# Substitutions in a nanobody against NAD(P)H-dependent oxidoreductase subunit E

The target is NAD(P)H-dependent oxidoreductase subunit E from Oscillospiraceae.

Target sequence, possibly a single domain of the protein: MKRLDVNVCVCTQCVMNGALEIAESVKSLQKLKNQLRFDTSVRVNATEKLCDGTCKDASPLVVVDGEPIEKATSDAVMAKIISKIAKG

Starting nanobody, numbered sequentially rather than by an antibody scheme: EVQLVESGGGVVQPGGSLRLSCAASGSISSDNIMAWYRQAPGKQRELVALIFIDGRSRSADSVKGRFTISRVNAKDTVYLQMNSLRPEDTALYYCYMANIEDNLMDFYWGQGTLVTVSS

Predicted starting complex, target first:
């Protein structure tokens, strides 16, 4: 089983710009795992170290399997996750 | 499992004030973020204000200077003081908690409390 880590910045600026909504959307994908029958385990991790509070225009910052997404949206993050699941 | 129960909503005239409360119970982690969200008819749910366990807090620009979030950790309770209310603040207000344990997150929502601002 492959593990895919999604690291979500939970610094004040990123959470104000939607980081928690993004994290919740990814967590919901974990609930669909058995329905979609894919073998990749998606994990949502909280961290304050991705953005030190100085990345105003890059916020919110999410890192999907090591690949950063600046000005992240739920749609962009989910699309990236699905792309990585499909390619393995 | 965490349960969130809101109270304090109601009908108020423009310029008025309300104070919302949300009591949390259950398996509350020592590291969590509590927040208020709102959803007005026909609009997407939006973050109003949030507060970390250590007291760091922020409000959305649309309510900055008018709404203040606070928490009493000993009671696992968060408050939203809403002053200078406007008709556009009319919405269903939801309490929210993001529990963080070993960097893993779980999310919980309250049932919502209705705030109506009308003349």
């Amino acid at each position: 089983m492959k593990r895919l880590d999604v690291n979500v910045c939970v610094c004040t600026q990123c959470v104000m710009n939607g980081a928690l909504e993004i994290a919740e959307s990814v967590k919901s994908l974990q609930k669909l795992k058995n329905q979609l029958r894919f073998d990749t385990s998606v994990r949502v991790n909280a961290t304050e170290k991705l953005c030190d509070g100085t990345c105003k225009d890059a916020s919110p910052l999410v890192v999907v399997d090591g690949e950063p997404i600046e000005k992240a949206t739920s749609d962009a993050v989910m699309a990236k996750i699905i792309s990585k699941i499909a390619k393995g | 499992e965490v349960q969130l129960v809101e109270s304090g909503g109601g009908v108020v005239q423009p310029g008025g004030s309300l104070r919302l409360s949300c009591a949390a119970s259950g398996s509350i982690s020592s590291d969590n973020i509590m927040a208020w969200y709102r959803q007005a008819p026909g609009k997407q749910r939006e973050l109003v204000a949030l507060i970390f366990i250590d007291g760091r807090s922020r409000s959305a620009d649309s309510v900055k200077g008018r709404f203040t979030i606070s928490r009493v950790n000993a009671k696992d309770t968060v408050y939203l003081q809403m002053n200078s209310l406007r008709p556009e603040d009319t919405a269903l207000y939801y309490c929210y908690m993001a529990n963080i344990e070993d960097n893993l997150m779980d999310f919980y929502w309250g049932q919502g409390t209705l705030v109506t601002v009308s003349s």

All structures here were computed, so every effect on binding is a prediction and not a measurement.

## Trial 1: N103→G

When N103→G was introduced into CDR3 of the starting nanobody, predicted binding was essentially unchanged. N103 formed a backbone-to-backbone hydrogen bond with A46, on a strand of the target, and glycine preserved it. Such a bond needs no side chain, which probably explains the tolerance. The starting sequence remained the working design.

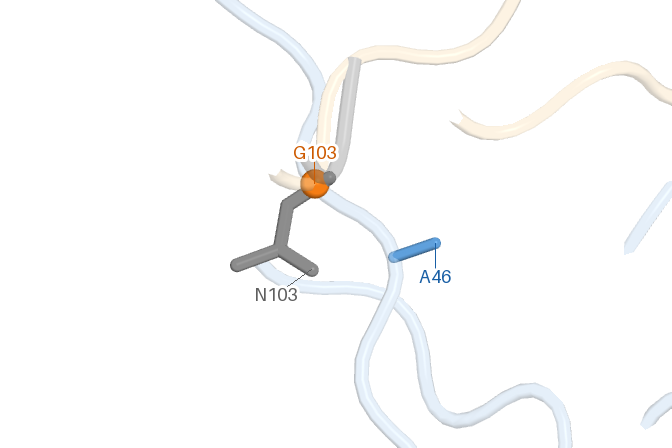
N103→G beside target A46, with the old side chain in gray, the new in orange and target residues in blue. Each close-up shows one of several predicted models, with close polar atoms joined by dashes; the discussion ignores those that don't recur across predictions.

## Trial 2: I33→L

Of the working design and its I33→L variant in CDR1, the working design was by far the better predicted binder. I33 rested against L20 on a target helix, whereas the leucine variant could not be placed reliably on the target. The two side chains are equally large but branch at different carbons, suggesting that shape mattered here. Isoleucine stayed.

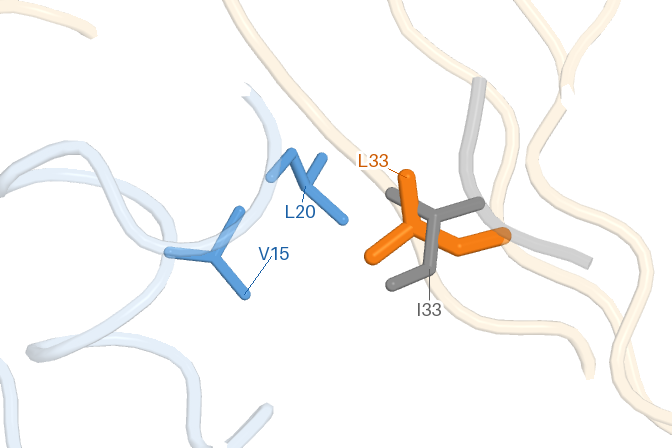
I33→L with target residues V15 and L20.

## Trial 3: Y96→N

Y96→N, at the base of CDR3, strongly disfavored binding in the model and was discarded. The tyrosine had also lain against target L20, and with asparagine no dependable complex emerged. The shorter side chain may have been unable to reach the target helix.

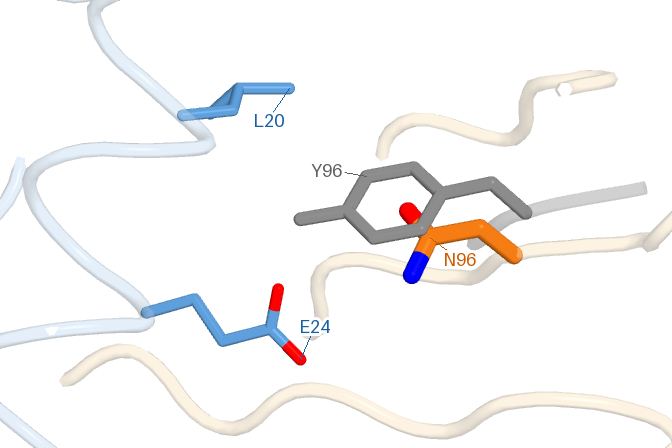
Y96→N with target residues L20 and E24.

## Trial 4: N103→A

With N103→A in CDR3, computed binding stayed about the same, and the substitution was not adopted. The backbone hydrogen bond to target A46 gave way to glancing contact along target R43 to A46, while binder I100 gained contact with target V10. The loop apparently accommodated a small side chain, even without that bond.

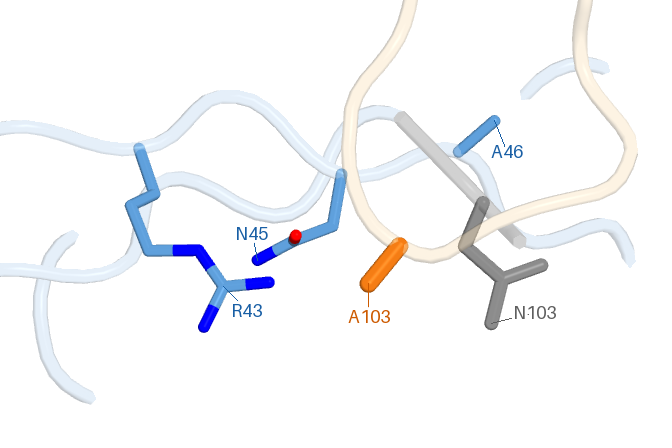
N103→A near target residues R43, N45 and A46.

## Trial 5: F107→V

Between the working design and the CDR3 variant F107→V, the prediction favored the working design. The phenylalanine ring covered target A23, E24 and K27, a helical patch where even the charged residues offer nonpolar stems. Valine probably covered too little of it, although the variant's position was too uncertain to confirm this. F107 was retained.

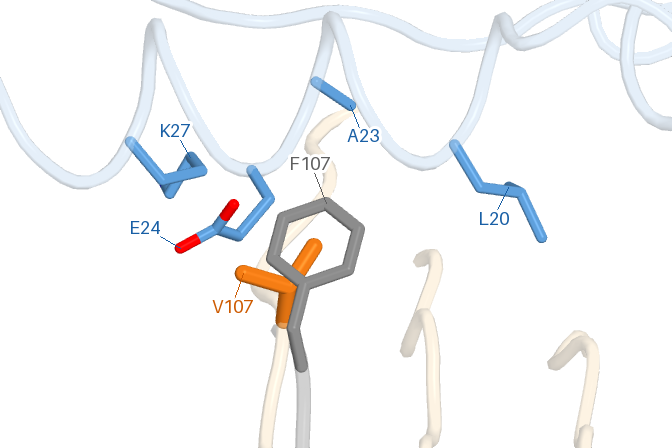
F107→V with target residues L20, A23, E24 and K27.

## Trial 6: D106→S

The CDR3 substitution D106→S was predicted to impair binding severely and was set aside. D106 formed a salt bridge with target K27, and the serine variant had no well-defined binding arrangement. Serine is shorter and uncharged, so the loss of charge pairing was a plausible cause.

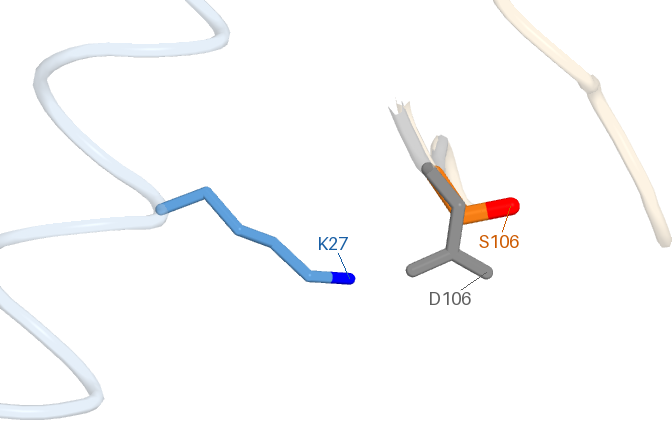
D106→S beside target K27.

## Trial 7: F52→D

Introducing F52→D into CDR2 left modeled binding much as it was. Nonpolar contact with target T12 was exchanged for a hydrogen bond to the same residue, while binder R56 lost its salt bridge to target E48. Gain and loss may have offset each other. The site evidently tolerated a polar group, but the working design kept F52.

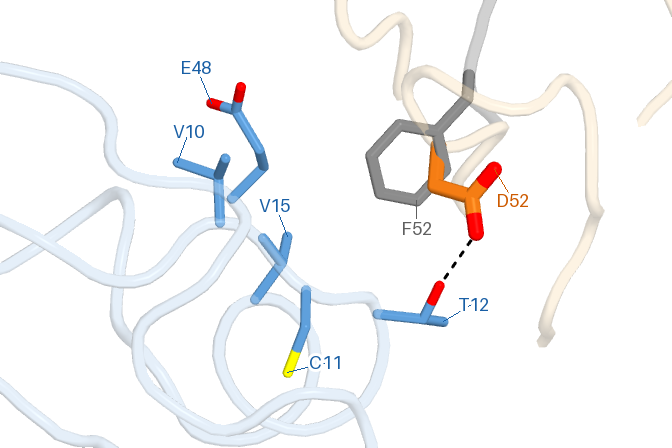
F52→D with target residues V10, C11, T12, V15 and E48.

## Trial 8: N99→D

Of the working design and the CDR3 variant N99→D, the better predicted binder was the variant, which became the new working design. Neither asparagine nor aspartate touched the target consistently, so the contacts did not explain the gain. An effect of the added charge on loop conformation or longer-range electrostatics was possible but unproven.

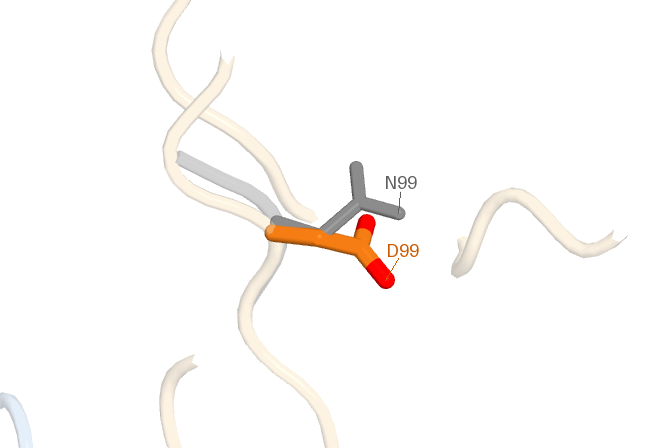
N99→D, with no target residue close enough to be drawn.

## Trial 9: I100→F

I100→F in CDR3 weighed heavily against predicted binding and was not kept. Isoleucine sat against target A46, and phenylalanine reached both A46 and target V10. The wider contact did not account for the decline, but the rigid ring may have fitted poorly in a space suited to a compact side chain.

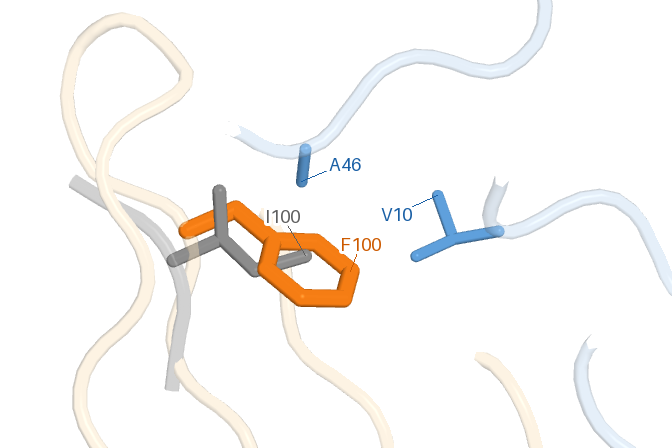
I100→F with target residues V10 and A46.

## Trial 10: N103→W

When N103→W was made in CDR3, predicted binding weakened sharply, and the variant was dropped. Asparagine had allowed backbone pairing with target A46, but with tryptophan the model found no trustworthy placement. Since glycine and alanine had been tolerated, the bulky indole probably crowded the loop's approach to the target strand.

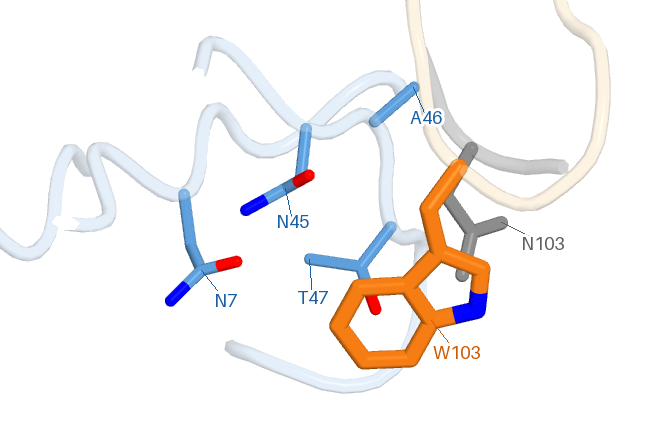
N103→W near target residues N7, N45, A46 and T47.

## Trial 11: F107→Y

Compared with the CDR3 variant F107→Y, the working design was expected to bind better and was retained. Tyrosine still met target E24 and K27 and added a hydrogen bond to target S28, but no longer touched target A23. Binder M105 gained backbone pairing with target V44 and binder W109 came to rest on target E24, while binder A98 left target L20. The hydroxyl may have shifted the loop at the expense of its nonpolar fit.

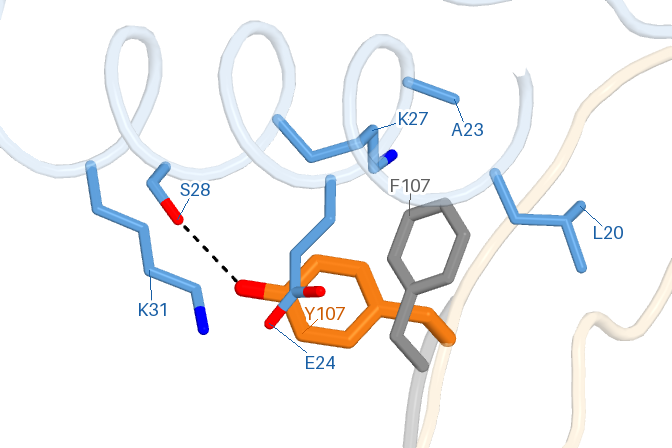
F107→Y with target residues L20, A23, E24, K27, S28 and K31.

## Trial 12: R56→Y

In CDR2, R56→Y markedly disfavored computed binding and was rejected. The salt bridge to target E48 was replaced by ring contact with target T12, while binder R58 lost its contact with T12 and binder Y96 its contact with target L20. Because the same bridge had disappeared in trial 7 without a net penalty, the wider disturbance probably contributed.

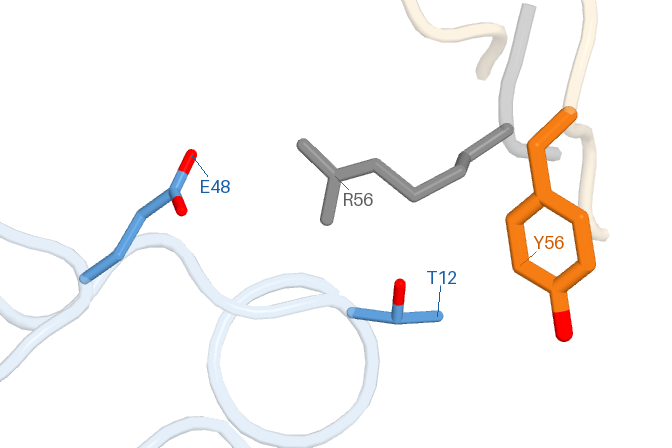
R56→Y with target residues T12 and E48.

## Trial 13: F52→H

When F52→H was introduced into CDR2, predicted binding improved. Phenylalanine had by then been touching target T12 and V15, whereas histidine lay against target V10 and hydrogen-bonded to its backbone. New contacts also formed from binder I33 to target V10, binder L47 to target V15 and binder L50 to target T12. The smaller, polar ring seemed to satisfy a backbone group while letting its neighbors settle closer. H52 joined D99 in the working design.

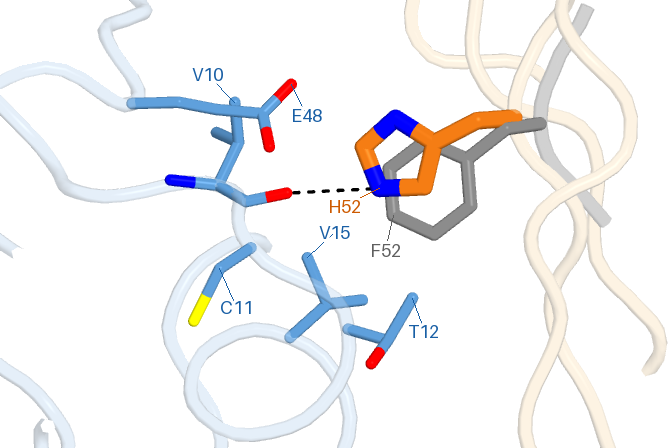
F52→H with target residues V10, C11, T12, V15 and E48.

## Trial 14: N103→G

Of the updated working design and its N103→G variant, neither was the clearly better predicted binder. Glycine again preserved the backbone hydrogen bond with target A46, and binder L104 gained contact with target R43. The asparagine side chain still appeared dispensable, but with no gain from removing it, N103 stayed.

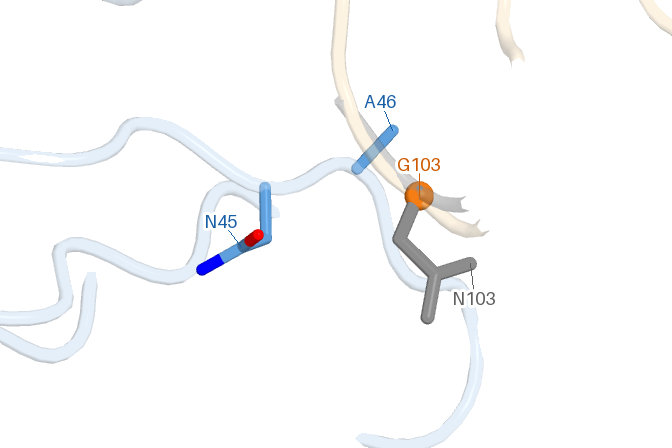
N103→G beside target residues N45 and A46.

## Trial 15: I33→M

I33→M in CDR1 was unfavorable for modeled binding and was not carried forward. Isoleucine spanned target V10 and L20, while methionine reached only V10. Binder M105 gained contact with target V10, but binder H52 no longer rested on it, and binder R58 lost its hydrogen bond to target T12 and its contact with target Q13. Together with the leucine result, this suggested a preference for isoleucine's β-branched shape.

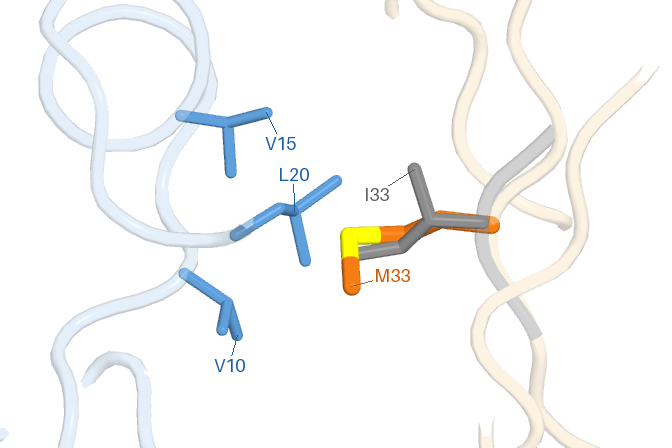
I33→M with target residues V10, V15 and L20.

## Trial 16: I100→R

With I100→R in CDR3, predicted binding became much weaker, so isoleucine remained. Arginine kept the contact with target A46 and added a hydrogen bond to its backbone. However, binder H52 gave up its hold on target V10 for a hydrogen bond to target T12, and binder L50 lost contact with T12. As with phenylalanine, a larger side chain seemed to fit badly, here unsettling CDR2.

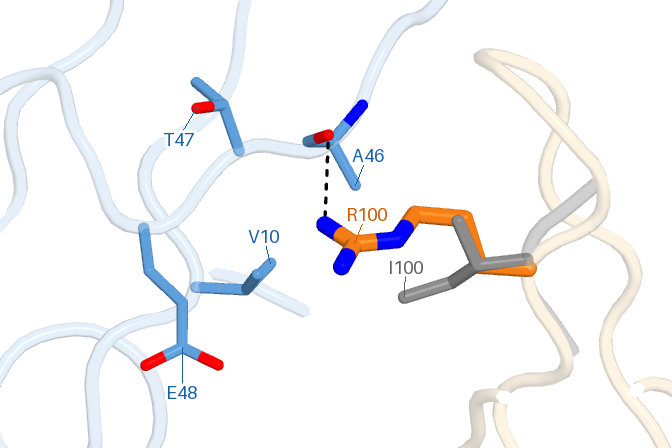
I100→R with target residues V10, A46, T47 and E48.

## Trial 17: Y96→Q

Between the working design and the CDR3 variant Y96→Q, the prediction showed no clear preference, and Y96 was kept. Tyrosine now both touched target L20 and hydrogen-bonded to target E24, and glutamine preserved only the bond. Binder F107 picked up contact with L20, and binder M105 gained contact with target V10 and backbone pairing with target V44, while binder R58 lost its hydrogen bond to target T12. Glutamine's extra length may explain why it fared better than asparagine, although the two were tested in different backgrounds.

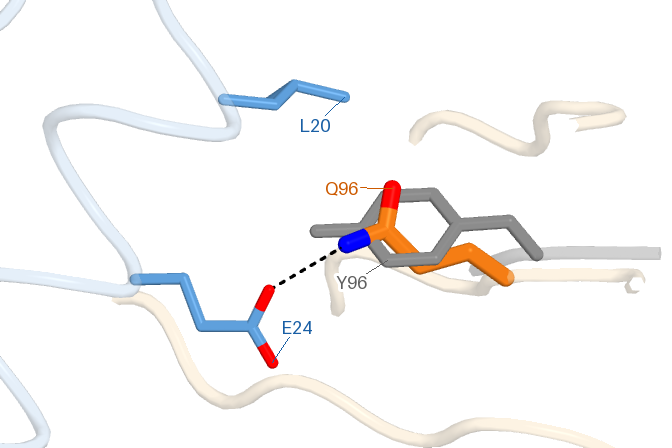
Y96→Q with target residues L20 and E24.

## The final design

The best design overall carried N99→D and F52→H. It was predicted to bind far better than the starting nanobody, and its interface was modeled with confidence.

Final sequence: EVQLVESGGGVVQPGGSLRLSCAASGSISSDNIMAWYRQAPGKQRELVALIHIDGRSRSADSVKGRFTISRVNAKDTVYLQMNSLRPEDTALYYCYMADIEDNLMDFYWGQGTLVTVSS

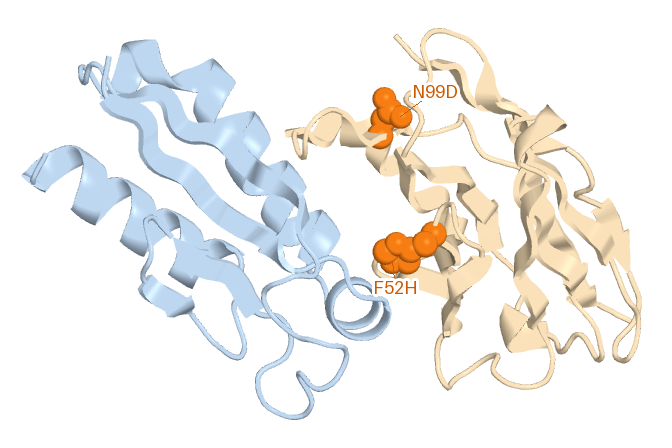
The final complex, with the target in pale blue, the binder in pale orange and the side chains that differ from the start as orange spheres.

## What the target wanted from a binder

The predictions favored closely fitted nonpolar side chains over target V10, V15, M16, L20, A23 and A46. Binder I33, L47, L50, A98, I100, M105 and F107 supplied much of this cover. Isoleucine was preferred at binder positions 33 and 100, and phenylalanine at 107.

The favored polar contacts paired binder D106 with target K27, R56 with target E48, and H52 with the target backbone at V10. Binder position 96 accepted tyrosine or glutamine, both long enough to reach target E24. Position 103 tolerated small residues, and aspartate was preferred at 99 despite making no lasting contact. Binder Y37, R58 and W109 hydrogen-bonded to target E21, T12 and E24, respectively, but were never varied.

The predictions argued against extra bulk at binder positions 100 and 103, leucine or methionine at 33, asparagine at 96, valine or tyrosine at 107, and neutral replacements at 56 and 106. An added hydrogen bond or contact did not by itself signal better predicted binding, particularly when neighboring residues lost their own.